# Designing a minibinder for a Flavobacterium uracil DNA glycosylase superfamily protein

This site mixes exposed hydrophobic side chains with charged and polar groups, so a binder has to cover greasy surface while replacing the hydrogen bonds of the water it displaces. The target is a uracil DNA glycosylase superfamily protein from Flavobacterium. All structures and binding effects here are computed, not measured.

Target sequence: MENSYNEIKIEIQEFLAEIEKDEDLSKILDKYYKGIQVFLSRLIYKPKFMFIGINPGAGFYNYEGKRVKRLSPLERMEYVGQDYKLAIETRELLRLAGIPNSELNNSVKTNYYFLSTTNANDLFSLLSHLKKHKVYYKSKKWINKLIDIIEPEFIICEGKTVFDKLTKDRDCKVSEIDNVYYAEIGKIKVIGYKRIFSNILQKEKVAKVLKEKLSVKL

Starting binder, 89 residues: SRANRYLAIIQLLIKRANMTNKEADALYKTFLKITGASEDDDDDNRGGGKTPADRVSDEKLDKVLPVIKAVAKKRGVSFDDLAAAVAAQ

The predicted pose of the binder on its target:
Amino acid sequence: MENSYNEIKIEIQEFLAEIEKDEDLSKILDKYYKGIQVFLSRLIYKPKFMFIGINPGAGFYNYEGKRVKRLSPLERMEYVGQDYKLAIETRELLRLAGIPNSELNNSVKTNYYFLSTTNANDLFSLLSHLKKHKVYYKSKKWINKLIDIIEPEFIICEGKTVFDKLTKDRDCKVSEIDNVYYAEIGKIKVIGYKRIFSNILQKEKVAKVLKEKLSVKL
Amino acid sequence: SRANRYLAIIQLLIKRANMTNKEADALYKTFLKITGASEDDDDDNRGGGKTPADRVSDEKLDKVLPVIKAVAKKRGVSFDDLAAAVAAQ
């Protein structure tokens, strides 16, 4: 698994070098690009849960105009010990589904796009300027490779946008169960929830679906 | 923040009024449209800076307030009760 991630890491490093060299992007990067972070967790093989958001927020990287570069796994899963909104919301979601914090600590967290920005609008503005460096193709390739090497039981999509991106162009049935998105990609159970400012909308319904799917073997 | 407080009031209103999933979605979409927020925005601030929720202007939030009050009135739910319950959290 570490060797397979090292291949992805090298590709990311080459991509960063490529965009940093592109003089036409200098002002765009200064405006939008706040850094890069691949993992907000440990890197674990066959975790019960893999959480995937859209991109890292700039709140982690707001340090005197210096971009933060974190391509390696962390020692801890951030959602266990941190008190920012998404961490609190995620702990409560799992509590409602009867899942202990030890399981959350053994989970993987990443994002579909690894580039940090102030908000989602800035992310998509940045990505549009990076199209000539194939950022959409490369991001899709990288997240799919990460899923393949990690082999999670569940993917929890932190928002509808991620759920749609992961299930698009896949041979899978997409369903909506009580305003919660569900799909099965091979043996992987994929759940997507709606959110606003990291508040998990209708959290009890999301927890109910998660709890129901815990007993399903694929 | 004021944006997060109004969102909490909306969530409680949906619960107390027993709104359907379709009705709840419509109210959330109206909140996003008025505030200009994206459903993909994170509020995560580990370094003390402003989140997307903190950046929603008072002008926009002034437009959210009457929508919440109108929906509460239509559903027979006291806005003052919702606001008081959220403030006690």
């Amino acid at each position: 698994m570490e060797n397979s991630y090292n291949e992805i890491k090298i590709e990311i490093q080459e991509f960063l070098a490529e965009i940093e060299k592109d003089e036409d992007l200098s002002k765009i990067l200064d405006k939008y690009y706040k850094g890069i972070q691949v993992f907000l967790s440990r890197l674990i093989y066959k975790p019960k849960f893999m959480f995937i958001g859209i991109n890292p927020g700039a709140g982690f990287y707001n340090y005197e105009g210096k971009r933060v570069k974190r391509l390696s796994p962390l020692e801890r899963m951030e959602y266990v010990g941190q008190d920012y909104k998404l961490a609190i919301e995620t702990r409560e979601l799992l509590r409602l589904a009867g899942i202990p914090n030890s399981e959350l600590n053994n989970s993987v967290k990443t994002n579909y796009y690894f580039l940090s920005t102030t908000n989602a609008n800035d992310l998509f503005s940045l990505l549009s300027h990076l199209k000539k460096h194939k950022v959409y193709y490369k991001s899709k390739k990288w997240i799919n490779k990460l899923i393949d090497i990690i082999e999670p039981e569940f993917i929890i999509c932190e928002g509808k946008t991620v759920f749609d991106k992961l299930t698009k162009d896949r041979d899978c049935k997409v369903s909506e169960i009580d305003n919660v998105y569900y799909a099965e990609i091979g043996k992987i159970k994929v759940i997507g929830y709606k959110r606003i400012f990291s508040n998990i909308l209708q959290k009890e319904k999301v927890a109910k679906v998660l709890k129901e799917k815990l007993s399903v073997k694929l | 923040s004021r944006a997060n407080r109004y969102l909490a009031i909306i969530q409680l209103l949906i619960k107390r009024a027993n709104m359907t999933n379709k009705e709840a979605d419509a109210l959330y979409k109206t909140f996003l449209k008025i505030t200009g927020a994206s459903e993909d925005d994170d509020d995560d601030n580990r370094g003390g800076g402003k989140t997307p929720a903190d950046r929603v202007s008072d002008e926009k939030l002034d437009k959210v307030l009457p929508v919440i009050k109108a929906v509460a009135k239509k559903r027979g739910v006291s806005f003052d009760d919702l606001a008081a319950a959220v403030a006690a959290q």

In the starting model, two binder helices lie against the target loop carrying Ile196, Phe197 and Leu201, while an aspartate-rich binder loop reaches toward target Arg195. Each step alters the working design, the best binder so far.

## The acidic loop and the hydrophobic patch

The first step puts leucine in place of Ser38, a loop residue that grazes target Ala120 and Asn121. This is predicted to weaken binding. Leucine rests on target Asn119 and Asn121, but binder Asp40 loses target Ile54 and Thr161, suggesting that the loop shifts unfavorably.

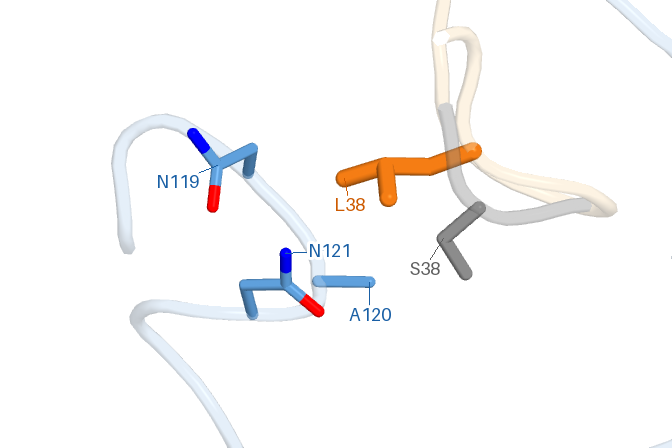
Leucine in place of Ser38 near target Asn119, Ala120 and Asn121, with the old side chain gray, the new one orange and target residues blue. The close-ups each come from a single predicted structure, whose polar contacts are dashed; the text goes by what most predictions agree on, which may be fewer bonds.

Next comes isoleucine in place of Leu32, which sits in helix 2 against target Ile196. The substitution is predicted to strengthen binding and enters the working design. The Ile196 contact persists, while binder Asn4 gains a hydrogen bond to target Asn199 and binder Lys15 a salt bridge to target Glu204. The different branching may help the helices settle.

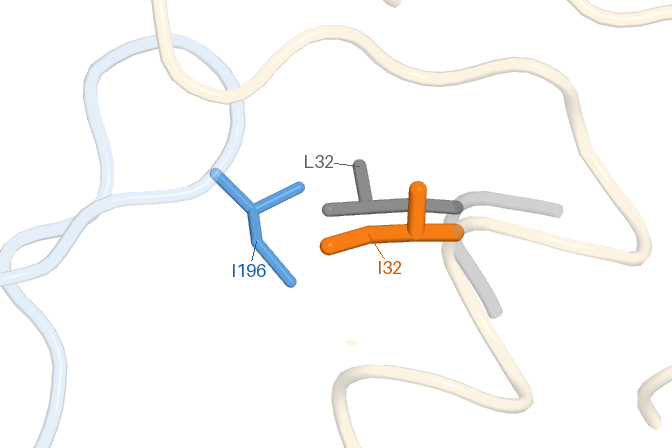
Isoleucine in place of Leu32, beside target Ile196.

One step combines lysine in place of Leu7, arginine in place of Ser38, proline in place of Asp44 and valine in place of Pro52. Leu7, in helix 1, contacts target Ile196, and Pro52 target Phe197; the other two make only glancing contacts. The set is predicted to diminish binding sharply, and no reliable complex emerges. A charge against Ile196 is one plausible cause.

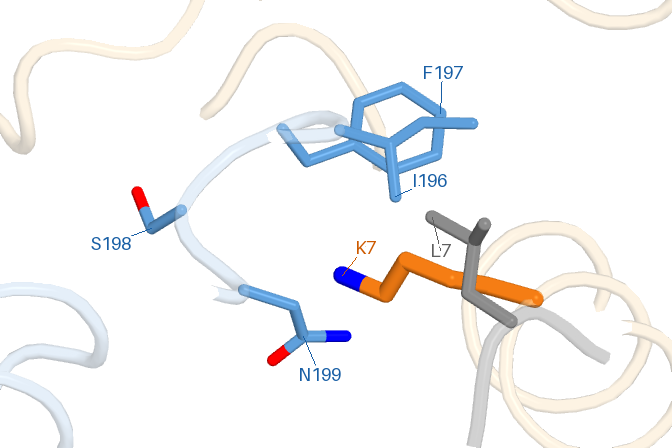
Lysine in place of Leu7, near target residues Ile196 to Asn199.

Another brings methionine in place of Tyr28, valine in place of Phe31, glutamine in place of Arg55 and threonine in place of Val56. Tyr28 covers target Ile196 and Leu201, Phe31 meets Ile196, Arg55 brushes target Thr118, and Val56 lies on target Phe197. Together they are predicted to weaken binding. Methionine keeps both partners, but positions 31 and 55 lose steady contact and threonine scarcely reaches Phe197, so thinner hydrophobic coverage may be responsible.

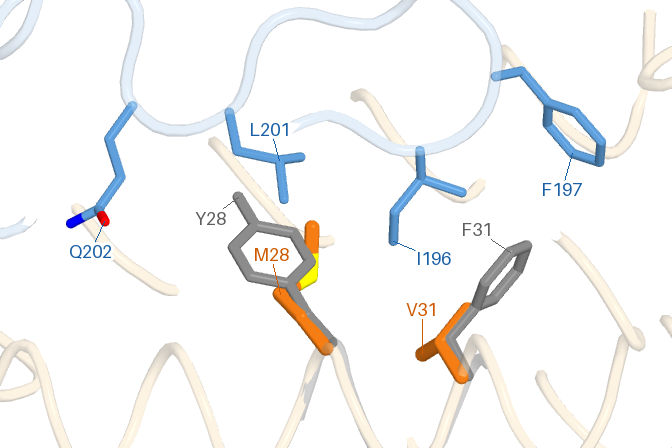
Methionine in place of Tyr28 and valine in place of Phe31, with target Ile196, Phe197, Leu201 and Gln202.

Now take tyrosine in place of Ile32, aspartate in place of Glu39, glutamate in place of Asp44 and serine in place of Arg46. Ile32 contacts target Ile196, the two acids touch the target lightly, and Arg46 lies on target Phe60 and Tyr84 while pairing with Glu78. The combination is predicted to diminish binding. Tyrosine and aspartate hydrogen-bond to target Arg195, and glutamate pairs with target Lys109 but approaches the like-charged Glu158. Serine retains little of the arginine's contact, which may outweigh the gains.

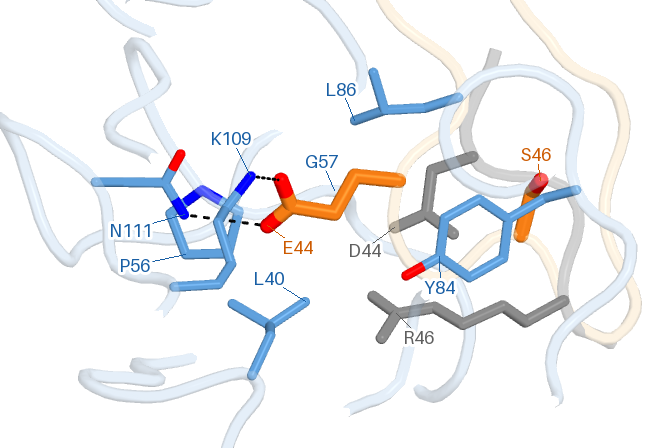
Glutamate in place of Asp44 and serine in place of Arg46, with target residues including Tyr84, Lys109 and Asn111.

The following step has leucine in place of Gln11, glutamate in place of Asp41, glutamine in place of Asp42 and glutamate in place of Asp43. Gln11 skims the target around Leu201. Asp41 and Asp43 flank target Phe197 and hydrogen-bond to Ala120 and Ser198 respectively, while Asp42 pairs with target Arg195. These substitutions are predicted to weaken binding greatly. Both glutamates keep those contacts, but glutamine trades the salt bridge for hydrogen bonds to target Asn55 and Asn111. Lengthening three neighbors at once may strain the loop.

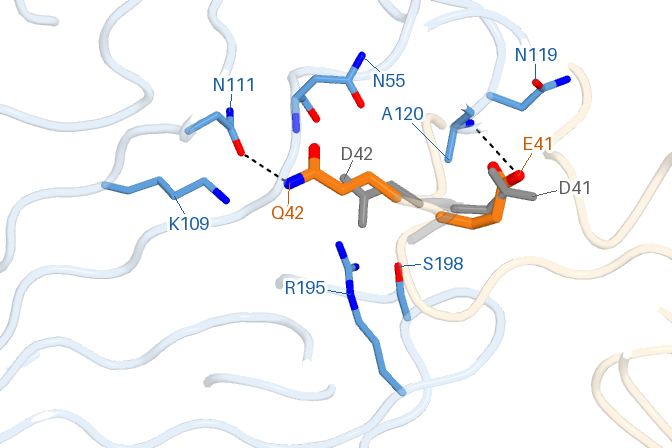
Glutamate in place of Asp41 and glutamine in place of Asp42, with target residues including Asn55, Asn111, Ala120 and Arg195.

Valine in place of Pro52, the loop residue on target Phe197, is then tested alone. It is predicted to diminish binding. Valine still meets the ring, but hydrogen bonds from the binder helices to target Asn199 and Asn179 disappear. Proline's rigidity may help hold the arrangement together.

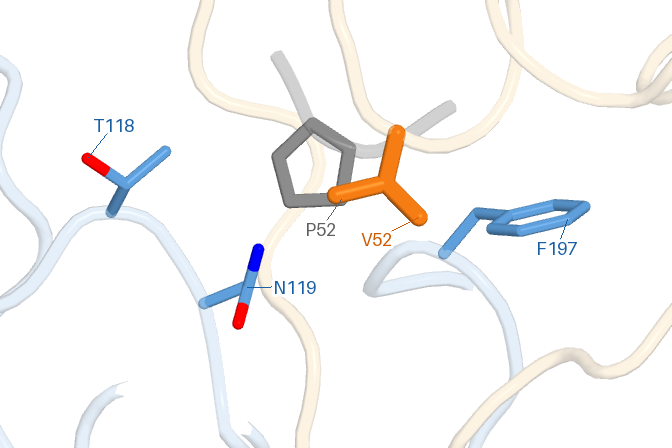
Valine in place of Pro52, near target Thr118, Asn119 and Phe197.

Serine in place of Asp40 alters a residue that contacts target Ile54 and hydrogen-bonds to Thr161 and Arg195. Predicted binding is essentially unchanged, and the aspartate stays. Serine keeps only Ile54, but binder Glu39 takes over hydrogen bonding to Thr161, apparently compensating.

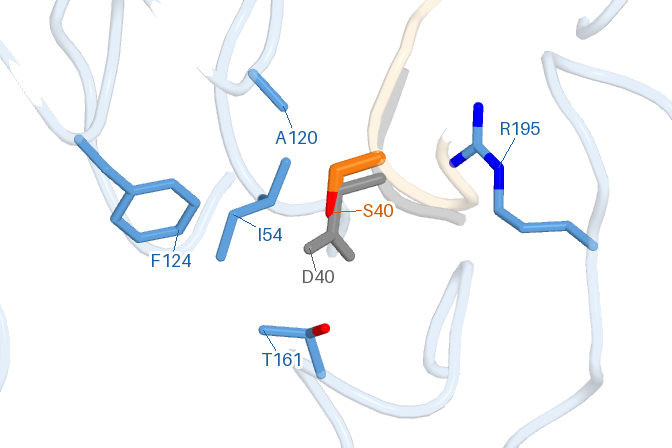
Serine in place of Asp40, with target residues including Ile54, Thr161 and Arg195.

Phenylalanine in place of Tyr28, over target Ile196 and Leu201, is paired with leucine in place of Glu39, which grazes target Lys160 and Arg195. The pair is predicted to leave binding about level and is not kept. Phenylalanine adds target Gln202 and leucine reaches Ile196, while binder Asp40 loses some contact with target Thr161. Gains and losses may cancel.

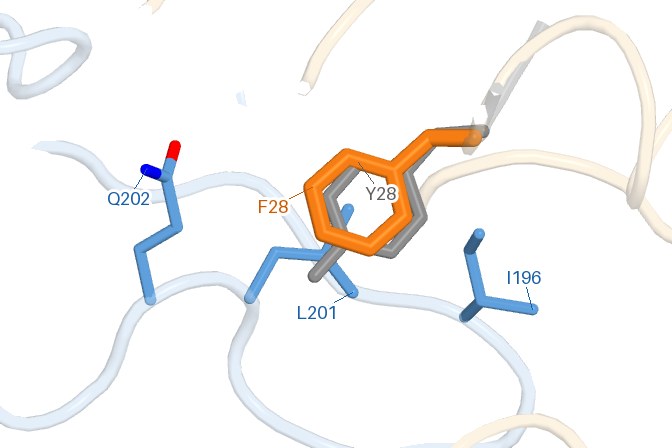
Phenylalanine in place of Tyr28, with target Ile196, Leu201 and Gln202.

Then come tryptophan in place of Asp40, beside target Ile54, Thr161 and Arg195, and tryptophan in place of Ala53, on target Phe197. They are predicted to diminish binding severely. The model finds no dependable placement for the binder, perhaps because one or both large rings lack room.

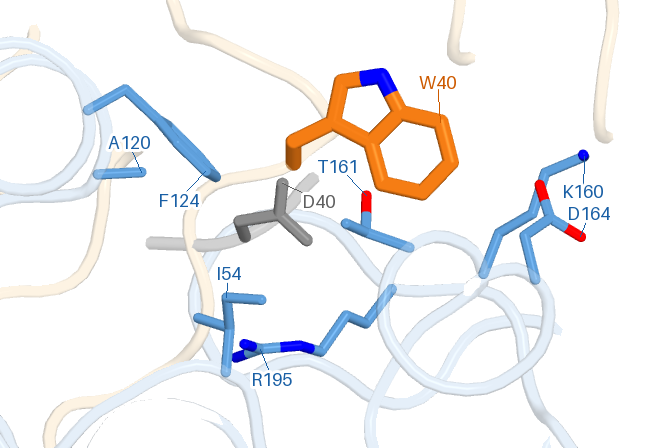
Tryptophan in place of Asp40, laid onto the earlier pose near target Ile54, Thr161 and Arg195.

## The helical face and its polar rim

Histidine in place of Leu7 changes the helix 1 contact with target Ile196. By itself, it is predicted to weaken binding greatly. Histidine touches target Ile196, Asn199 and Leu201, so more neighbors need not mean a better fit. A polar ring probably suits this greasy spot less well than leucine.

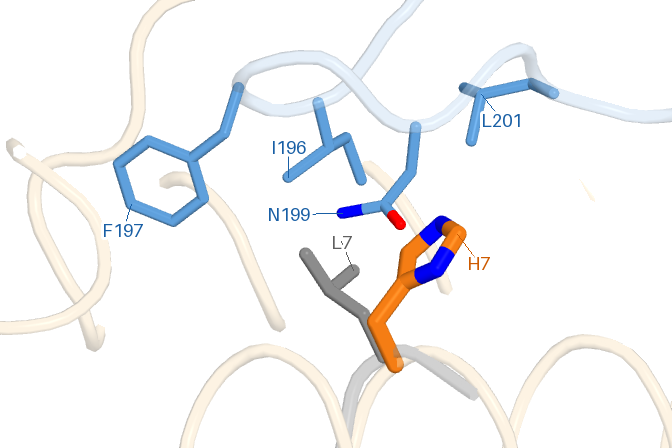
Histidine in place of Leu7, with target Ile196, Phe197, Asn199 and Leu201.

Asparagine in place of Asp25 accompanies phenylalanine in place of Tyr28. Asp25 bonds to target Asn179 and Lys194 but sits near the like-charged Glu176; Tyr28 covers target Ile196 and Leu201. This step is predicted to boost binding, and both substitutions join the working design. Asparagine hydrogen-bonds to both partners without the repulsion, phenylalanine adds target Gln202, and binder Gln11 engages Leu201 and Gln202. Charge relief may matter, though neither substitution is tested alone.

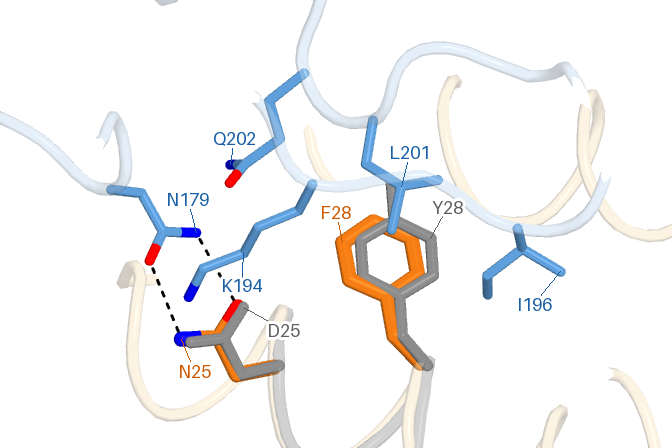
Asparagine in place of Asp25 and phenylalanine in place of Tyr28, with target Asn179, Lys194, Ile196, Leu201 and Gln202.

The next set is glutamine in place of Asn4, leucine in place of Ile32, lysine in place of Ser38 and glutamate in place of Asp42. Asn4 hydrogen-bonds to target Asn199, Ile32 contacts target Ile196, and the two loop residues touch only lightly in this model. The set is predicted to strengthen binding and is carried forward whole. Glutamine adds a hydrogen bond to the backbone of target Phe197, lysine lies along target Ala120 and Asn121, leucine keeps Ile196, and glutamate remains loosely engaged. Longer reach at positions 4 and 38 could explain the gain, but individual contributions are unresolved.

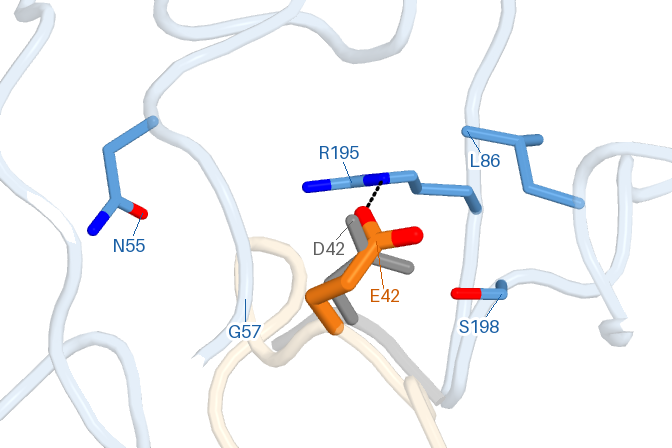
Glutamate in place of Asp42, with target Asn55, Gly57, Leu86, Arg195 and Ser198.

Glutamine in place of Ala24 extends a helix 2 residue that just reaches target Gln202. It is predicted to weaken binding. The new amide hydrogen-bonds to Gln202, but binder Gln11 loses its hold on Leu201 and Gln202, so the new contact seems to displace better ones.

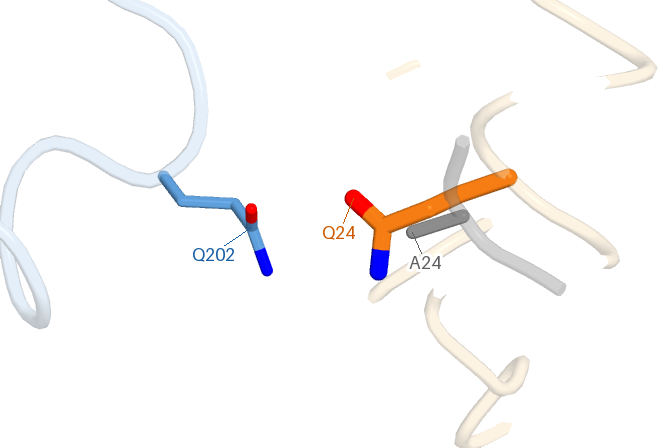
Glutamine in place of Ala24, beside target Gln202.

## Contacts across helix 2 and the loop

Consider lysine in place of Asn21, glutamate in place of Asp41, leucine in place of Glu42 and methionine in place of Arg46. Asn21 hydrogen-bonds to target Asp178 and Lys205, Asp41 contacts target Ala120 and Phe197, Glu42 is loosely engaged, and Arg46 meets target Phe60, Tyr84 and Glu78. The step is predicted to diminish binding steeply. Lysine pairs with target Glu176 and leucine finds target Leu86, but the bonds of Asn21, the contacts of Arg46 and position 41's contact with Phe197 all vanish. Those combined losses probably dominate.

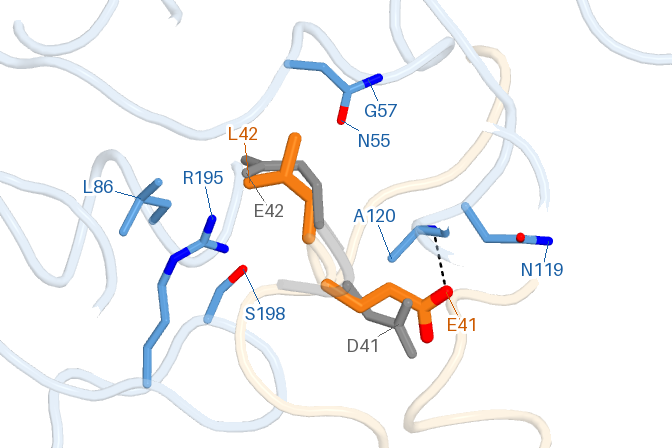
Glutamate in place of Asp41 and leucine in place of Glu42, with target residues including Leu86, Asn119 and Ala120.

Threonine in place of Phe31 removes a ring lying on target Ile196 and Phe197. Binding is predicted to stay much the same, and phenylalanine is retained. Threonine makes no lasting contact, while binder Asn45 gains a hydrogen bond to target Lys85. The ring appears dispensable, which cautions against blaming position 31 for the earlier group containing valine there.

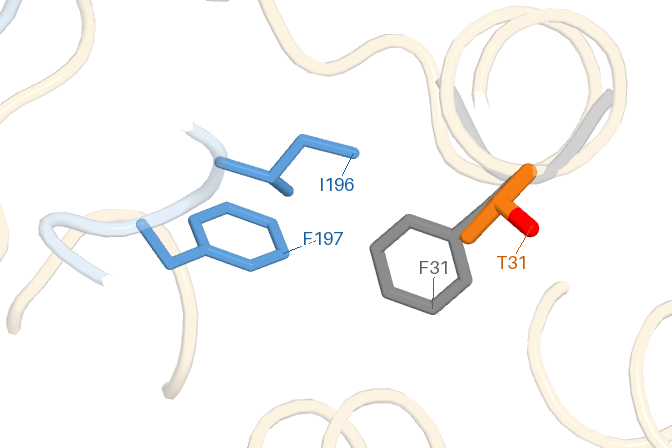
Threonine in place of Phe31, near target Ile196 and Phe197.

Another combination is tyrosine in place of Phe28, alanine in place of Leu32, aspartate in place of Glu42 and asparagine in place of Arg46. The first two cover target Ile196, Glu42 grazes target Arg195, and Arg46 holds target Phe60, Tyr84 and Glu78. It is predicted to weaken binding. Aspartate pairs with Arg195, and asparagine hydrogen-bonds to target Ala58, Asn62 and Thr118. However, alanine hardly reaches Ile196, tyrosine loses target Gln202, and the arginine's contacts go, so the new polar bonds apparently fall short.

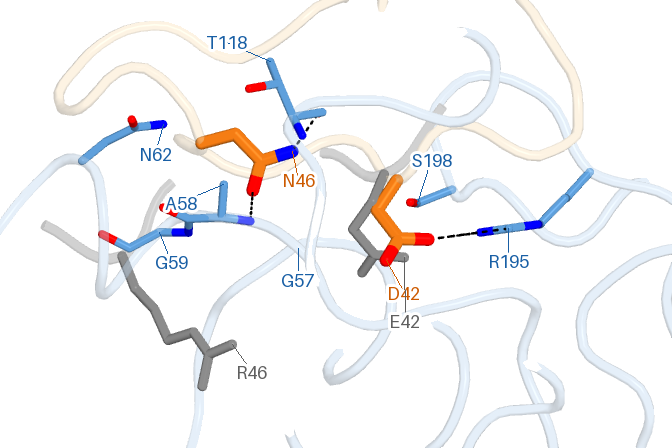
Asparagine in place of Arg46 and aspartate in place of Glu42, with the old binder laid onto the new pose near target Ala58, Asn62, Thr118 and Arg195.

Lysine in place of Leu7 is also tried with histidine in place of Asn21, glutamate in place of Asp40 and isoleucine in place of Ala53. The originals contact target Ile196 and Asn199, Asp178 and Lys205, Thr161 and Arg195, and Phe197, respectively. The group is predicted to diminish binding drastically, leaving no trustworthy bound structure. Polarity at position 7 is again a suspect, though crowding in the loop could contribute.

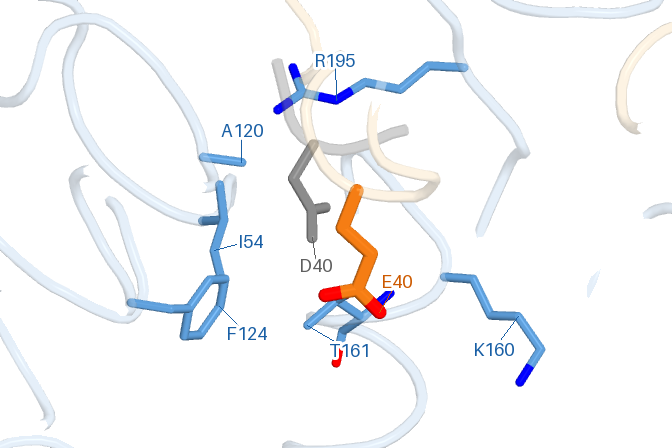
Glutamate in place of Asp40, laid onto the earlier pose near target Ile54, Thr161 and Arg195.

## What the target wants from a binder

The best design is this one: SRAQRYLAIIQLLIKRANMTNKEANALFKTFLKITGAKEDDEDDNRGGGKTPADRVSDEKLDKVLPVIKAVAKKRGVSFDDLAAAVAAQ

It differs from the start at Gln4, Asn25, Phe28, Lys38 and Glu42, with Leu32 restored. It is predicted to bind far more strongly, through a confidently modelled interface.

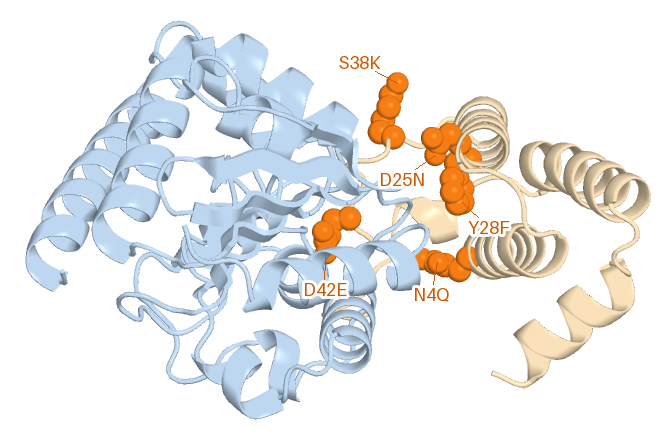
The final complex, with the target pale blue, the binder pale orange and side chains that differ from the start as orange spheres.

The predictions favor hydrophobic cover for target Ile196 and Leu201, supplied by binder Leu7, Phe28 and leucine or isoleucine at position 32. Around target Phe197 they favor keeping binder Pro52 and, less certainly, Ala53 and Val56. Binder Phe31 is more negotiable.

At the rim, the favored design uses neutral amides at binder positions 4, 11, 21 and 25. Its loop keeps short acids at 40, 41 and 43, although serine is tolerated at 40, and Arg46 spans target Phe60, Tyr84 and Glu78. The evidence for most of these comes from grouped substitutions.

The predictions argue against polar or charged residues at binder position 7, glutamine at 24 and leucine at 38. More tentatively, they disfavor bulk at 40 and 53 and replacing Arg46. A new contact is worth having only if it outweighs those it disturbs.